The target is a PepSY domain-containing protein from the archaeon Candidatus Lokiarchaeota. Its binding site combines a helical face, with exposed hydrophobic and basic side chains, and neighbouring strands and loops rich in acidic residues.

Target sequence: MNESLNSLFSRWNELNAQIAQDLGSFDFESIKKIRKEQKQIENSIYDEVLLKAPQDIKQILPEECGEMEMGYEMSKNKFYFVMEAPDQDEEGPMILDAITIDSSGNVELIKDFEPPE

Starting binder: MASRLERRVRRLFLDADSLREVIEELMEILREYPGLRETIRIADRRIEIRAERNPNGEMFVEIEDDAGTEGYLREKDGRPEVYIVRRPRRRRRR

Backbone model:
């Protein structure tokens, strides 16, 4: 079945809200179940990132989103995958970059990314 | 800014198979960090984790979310125990 990025973002966010509810009762069995579906959505979004990324961004992307931190920024209607910036100073704070994709499939690399709070 | 510890705990909460796994692994992680007090965002909840080591060497961990639910983890006889001590204080309309 063909799903738009808007639908994937919306469903991901709905599942995130369900996880938040289950955290309040320490229902990790339910969270695990929800995470199975959420991971499938994350993989689907990442497949679109790999397909639509400009070549200079595609060259630095891992083949799978794996254990990347990720999330949905509703105000901008963008999904993001967090990466560690290359060539970091071991003594300094960890610098993070992000790959974002919007509902139209535009993929961008954001340097020195701060995840939304 | 997210720390490596915060990311590790977040991943544990989201990927564990059961409450038992969360309890066991969280205690193992926090043995390295007595005196820790961190606030971690997980799925739009803010969860405060405080860890300390008792004088007898056993670990004690308190978890409180931003809805007011508290959980306590402690070692007893080498095994972790969990308590949920209160419900959120905000009332629902009747």
């Amino acid at each position: 079945m063909n799903e738009s990025l808007n639908s994937l973002f919306s469903r991901w966010n709905e599942l995130n809200a369900q996880i938040a509810q289950d955290l309040g009762s320490f229902d990790f069995e339910s969270i695990k179940k929800i995470r199975k579906e959420q991971k499938q959505i994350e993989n689907s979004i990442y497949d679109e990132v790999l397909l639509k990324a400009p070549q200079d961004i595609k060259q630095i992307l891992p083949e799978e989103c794996g254990e990347m931190e990720m999330g949905y920024e509703m105000s901008k209607n963008k999904f993001y995958f967090v990466m560690e910036a290359p060539d970091q100073d071991e003594e300094g704070p960890m610098i993070l970059d992000a790959i974002t994709i919007d509902s139209s499939g535009n993929v961008e690399l954001i340097k020195d990314f701060e995840p939304p709070e | 800014m997210a720390s490596r510890l915060e990311r590790r705990v977040r991943r544990l909460f989201l990927d564990a198979d059961s409450l038992r796994e969360v309890i066991e692994e969280l205690m193992e992680i926090l043995r390295e960090y007595p005196g820790l007090r961190e606030t971690i965002r997980i799925a739009d909840r803010r969860i405060e984790i405080r860890a300390e080591r008792n004088p007898n060497g056993e670990m004690f961990v308190e978890i409180e979310d931003d809805a007011g639910t508290e959980g306590y983890l402690r070692e007893k006889d080498g095994r972790p125990e969990v308590y949920i001590v209160r419900r959120p204080r905000r009332r629902r309309r009747r």

All structures here are modelled, and every outcome is a prediction based on the modelled interface, not a measurement. Each mutant is compared with its parent, the best design so far.

The first mutant, S18E, underperforms badly in silico. The binder's loop residue S18 only grazes the target's F28 and E29, and with glutamate there the model finds no reliable binding position. A negative charge beside E29 may be the cause.

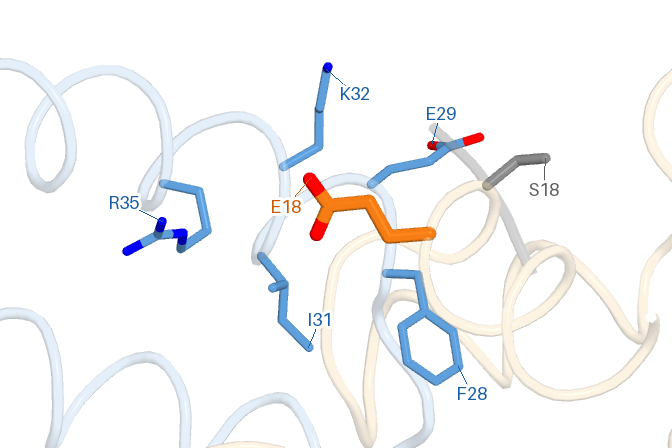
S18E, overlaid on the parent's pose near target F28, E29 and K32, with the old side chain gray, the new one orange and the target blue. Only one of the repeated predictions is pictured each time, with dashes for its possible hydrogen bonds; the text goes by what most predictions agree on, which may be fewer bonds.

R7S is predicted to be harmless. In the binder's first helix, arginine lies against target E69 and M94, whereas serine hydrogen-bonds to E69. New packing elsewhere, on target L23 and F26, may offset the shorter reach. The parent stays.

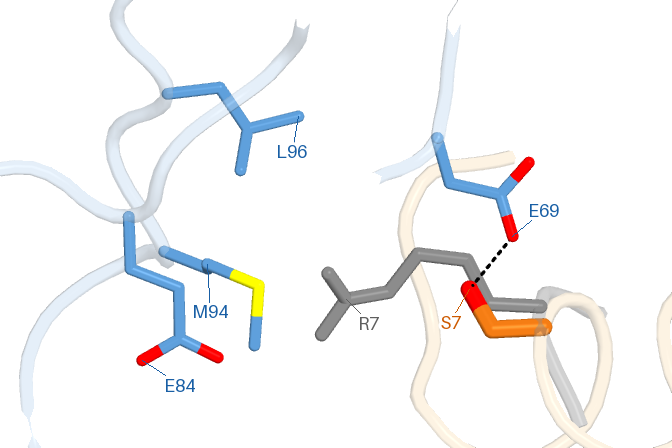
R7S beside target E69, E84, M94 and L96.

With F13D, computed binding goes down sharply. This first-helix phenylalanine rests on the target's L23 and F28, and the mutant has no dependable docked structure. A short, charged side chain is presumably a poor partner for that hydrophobic patch.

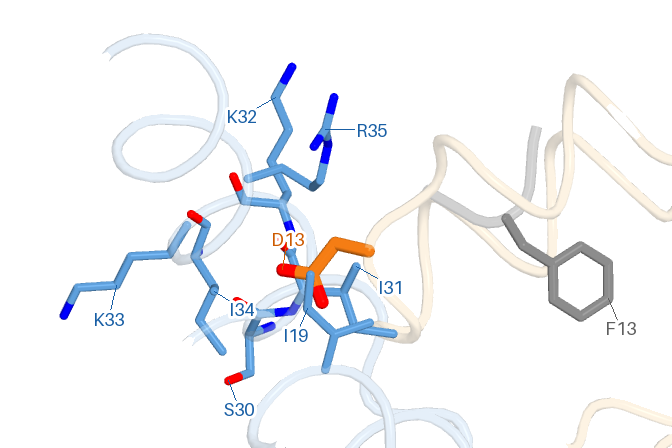
F13D, overlaid on the parent's pose near target I19, I31 and R35.

R4Y/D15Y/V22M comes out far behind in the prediction. In the parent, R4 touches target M94, D15 forms salt bridges with target R35 and K39, and V22 packs against target F28. The mutant cannot be placed with confidence, and the blame cannot be divided among its substitutions.

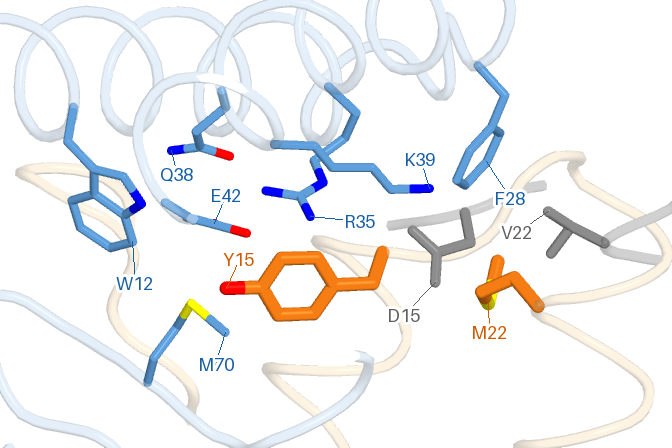
D15Y and V22M with target F28, R35 and K39.

D15N/R41K outperforms the parent in silico and replaces it. Asparagine gives up the salt bridges but hydrogen-bonds to target K39. On the binder's first strand, K41 retains arginine's hydrogen bond to the target's P116 backbone while losing contact with E117. These contacts do not explain the gain, and neither substitution can claim it alone.

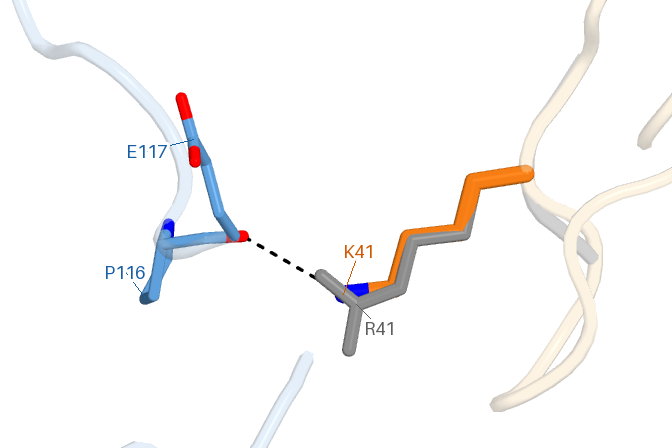
R41K beside target P116 and E117.

The modelled interface deteriorates greatly with F13M. Methionine reaches target L23, F26 and F28, but the binder shifts, losing the salt bridge from its R10 to target E69 and the hydrogen bond from its R45 to the target's A20 backbone. Hydrophobicity alone seems insufficient here, so shape probably matters too.

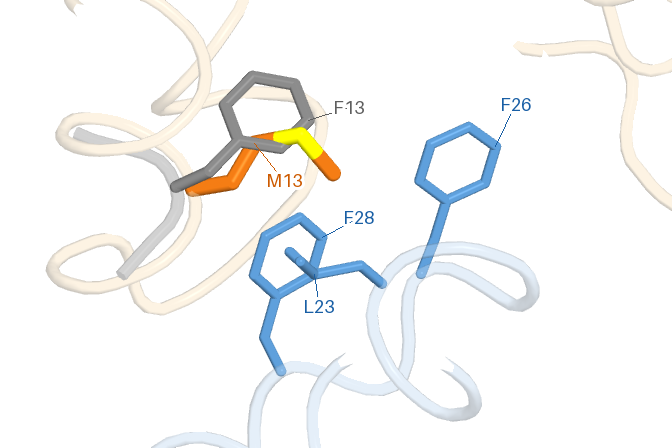
F13M among target L23, F26 and F28.

S18G/L19R is predicted to be helpful and is carried forward. G18 remains at the fringe of the interface. At position 19, in the binder's second helix, leucine packs on target F26 and F28; arginine keeps the F26 contact and adds a hydrogen bond to its backbone. Binder L14 and N15 also gain hydrogen bonds to target R35. Arginine's long stem and polar tip may suit the edge of an aromatic patch, though a more flexible loop could also contribute.

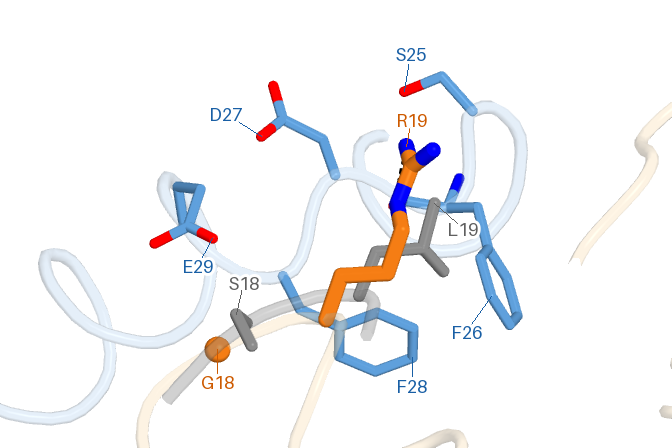
S18G and L19R along target residues S25 to E29.

N15Q/D17S falls far behind in the prediction, with no trustworthy pose. The parent's N15 hydrogen-bonds to target R35 and K39, and its loop residue D17 forms a salt bridge with target K32. Lengthening the amide, removing the charge, or both may spoil the match to this basic surface.

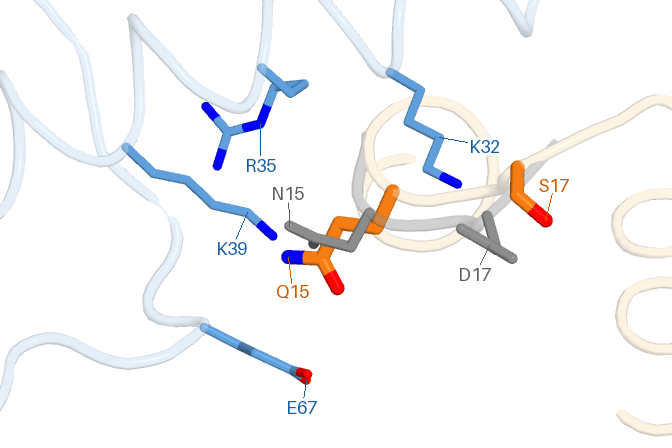
N15Q and D17S with target K32, R35, K39 and E67.

Computed binding goes up with M59L/F60A/G71A, which becomes the parent. Positions 59 and 60, on the third strand, make no lasting contact with the target before or after. On the fourth strand, A71 touches target F26 where glycine did not, and binder T69 gains contact with target G24. The added methyl group is a plausible contributor, but effects within the binder's fold cannot be excluded.

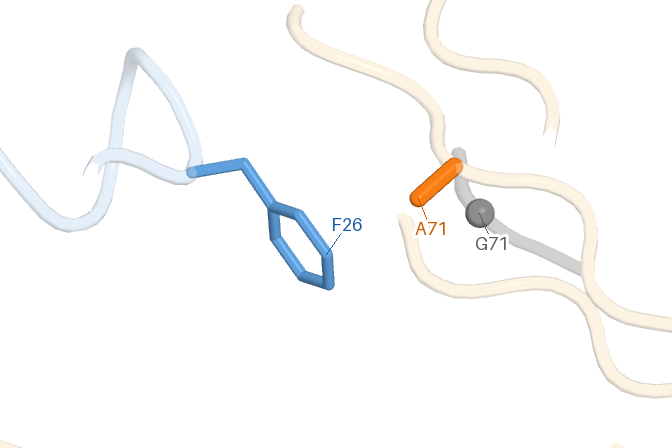
G71A beside target F26.

The modelled interface improves with D65T, and the substitution is kept. Aspartate on the third strand hardly reaches target L23 and G24, whereas threonine packs against G24 and hydrogen-bonds to its backbone. Glycine leaves the main chain exposed, which probably suits a compact, uncharged side chain with a hydroxyl group. Binder R19 also gains a backbone hydrogen bond to target E29.

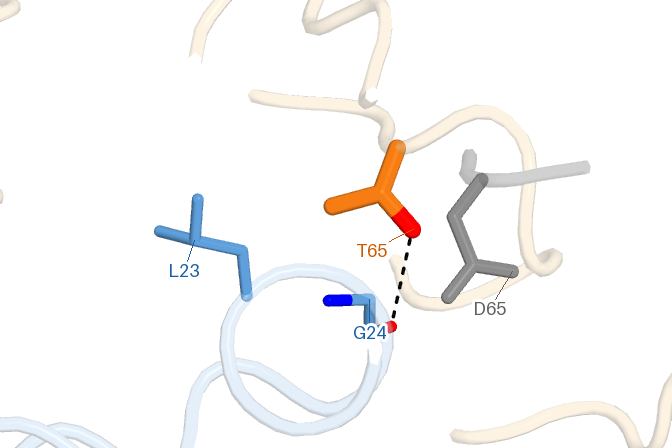
D65T beside target L23 and G24.

I63R is predicted to be harmful. The third-strand isoleucine packs on target F26. Arginine touches both F26 and G24, but the binder moves, R10 loses its salt bridge to target E69, and R19 loses contacts with target F26 and E29. The long, charged side chain appears to fit only at the expense of other interactions.

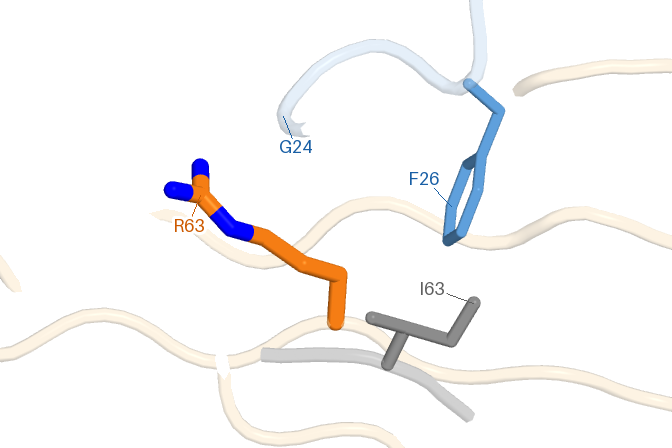
I63R near target G24 and F26, with the old binder overlaid on the new pose.

S3R/R45Q comes out level in the prediction, so the parent stands. Near the binder's N-terminus, R3 forms a salt bridge with target E69 where serine had no stable contact. On the second strand, Q45 preserves arginine's hydrogen bond to the target's A20 backbone and its packing on L23 and G24, suggesting that the charge is dispensable here.

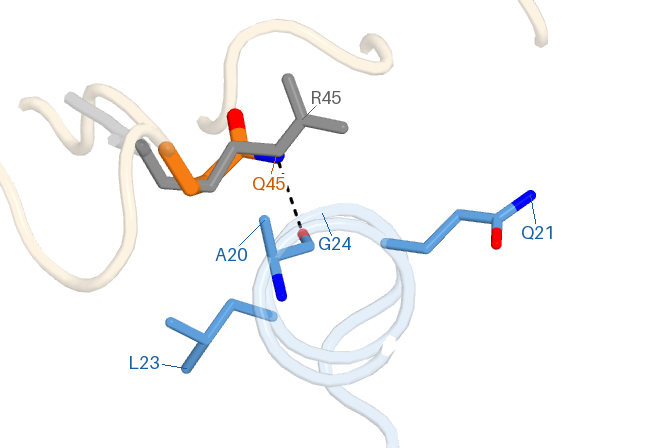
R45Q with target A20, Q21, L23 and G24.

S3R alone also leaves computed binding essentially unchanged and is not kept. This time arginine packs on target M94 and L96, hydrogen-bonds to the M94 backbone and pairs with E114, while binder M1 and R19 lose packing on target P93 and F26, respectively. Its changing partners suggest a mobile terminus with no single preferred site.

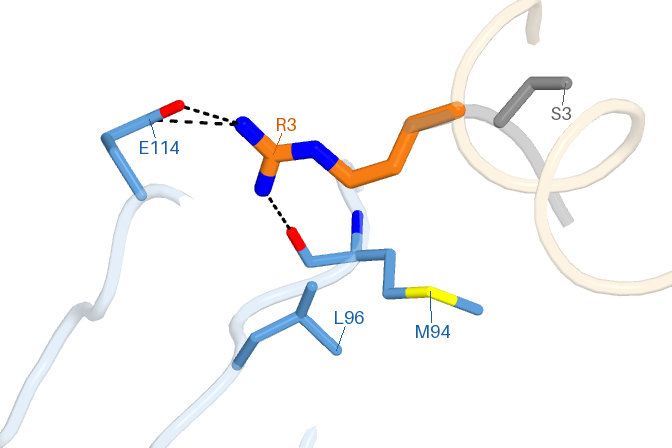
S3R near target M94, L96 and E114.

R45Q/I63R underperforms by a wide margin in silico. R63 again touches target G24 and F26, but Q45 now only packs on target A20, without the backbone hydrogen bond. Binder L14 and N15 also lose their hydrogen bonds to target R35. The drop exceeds that of I63R alone, so glutamine's fit seems to depend on its neighbours.

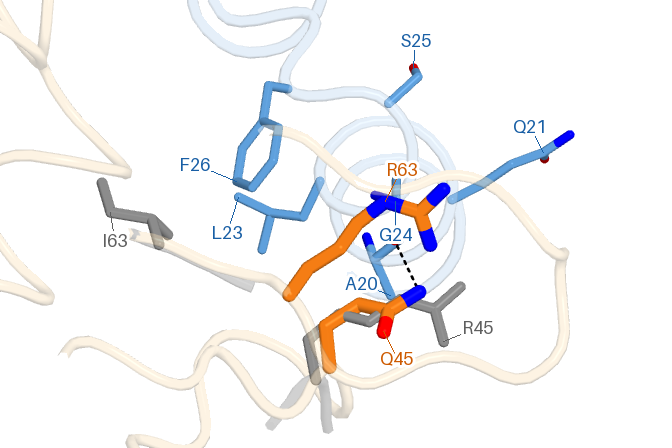
R45Q and I63R with target A20, L23, G24 and F26.

With F13L/P55G/V85R, the modelled interface deteriorates. Leucine packs on target L23 and F28 just as phenylalanine does, and binder positions 55 and 85 have no persistent target contact in either design. The contacts therefore offer no explanation for the loss.

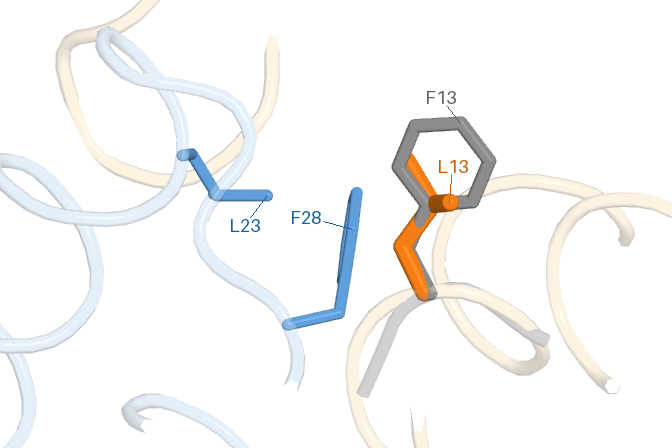
F13L beside target L23 and F28.

V22W/R45T is predicted to be very harmful. In the second helix, tryptophan extends valine's contact with target F28 to F26, but binder R19 loses its hold on target F26 and E29. T45 packs on target A20 and L23 without arginine's backbone hydrogen bond. Crowding at 22, insufficient reach at 45, or both could be responsible.

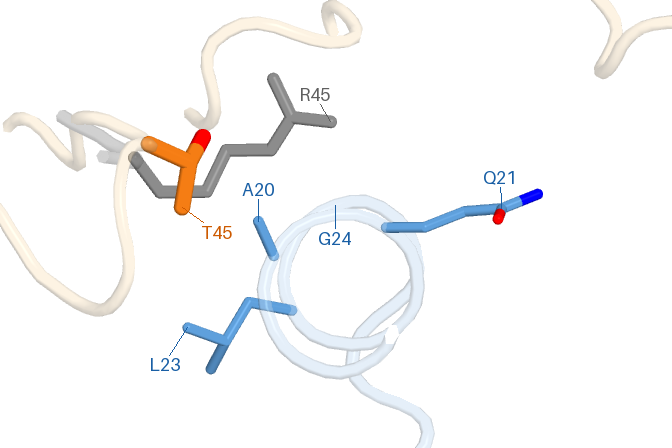
R45T with target A20, Q21, L23 and G24.

F13L/R45Q performs about as well as the parent in silico and does not replace it. L13 maintains the packing on target L23 and F28, and Q45 keeps the hydrogen bond to the target's A20 backbone. Leucine can thus be tolerated, which hints that P55G or V85R contributed to the earlier loss with F13L.

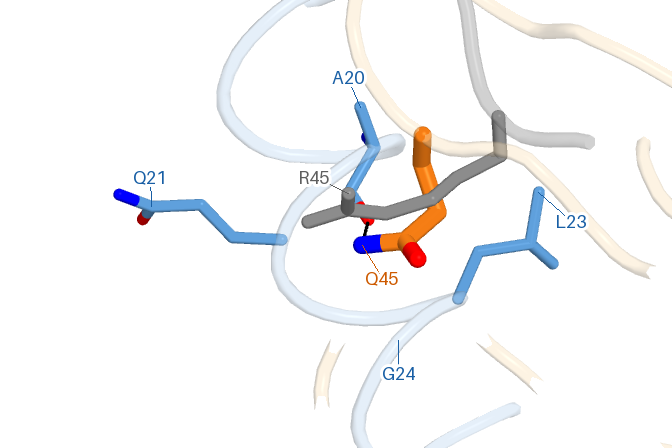
R45Q, from the F13L/R45Q mutant, with target A20, Q21, L23 and G24.

The best design overall carries D15N/S18G/L19R/R41K/M59L/F60A/D65T/G71A. It comes out far ahead of the starting binder in the prediction, and its interface is modelled with confidence.

Final binder: MASRLERRVRRLFLNADGRREVIEELMEILREYPGLRETIKIADRRIEIRAERNPNGELAVEIETDAGTEAYLREKDGRPEVYIVRRPRRRRRR

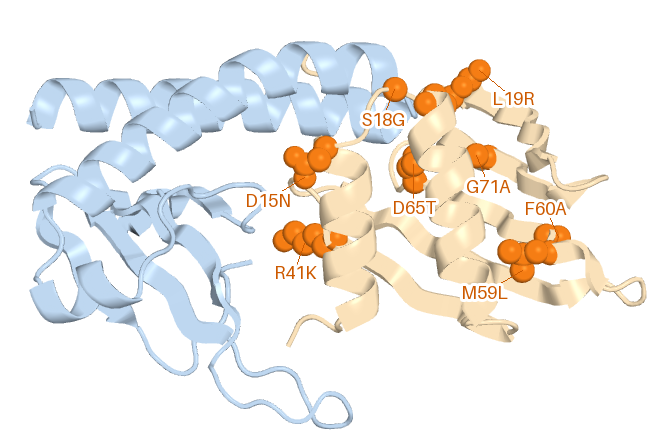
The final complex, with the target pale blue, the binder pale orange and the substituted side chains as orange spheres.

The predictions favor a binder that covers the target's L23, F26 and F28 with well-fitted hydrophobic side chains: phenylalanine, or possibly leucine, at 13, valine at 22, alanine at 71 and isoleucine at 42, 63 and 84. Around this patch they favor hydrogen bonds to the target's exposed backbone, with threonine at 65 and 69 facing G24 and arginine, or in some settings glutamine, at 45 reaching A20. Arginine at binder position 19, introduced together with G18, covers the rim of the patch.

Farther out, the favored design pairs its R7 and R10 with the target's E69, its K41 with the target's E117 and its D17 with the target's K32, while its neutral N15 hydrogen-bonds to the target's R35. The predictions argue against glutamate at binder position 18, aspartate or methionine at 13, and arginine at 63. Larger residues at 22, threonine at 45 and N15Q/D17S are also suspect, although each substitution appears only in combination. An added contact is predicted to be of little use when it displaces those that already seat the binder.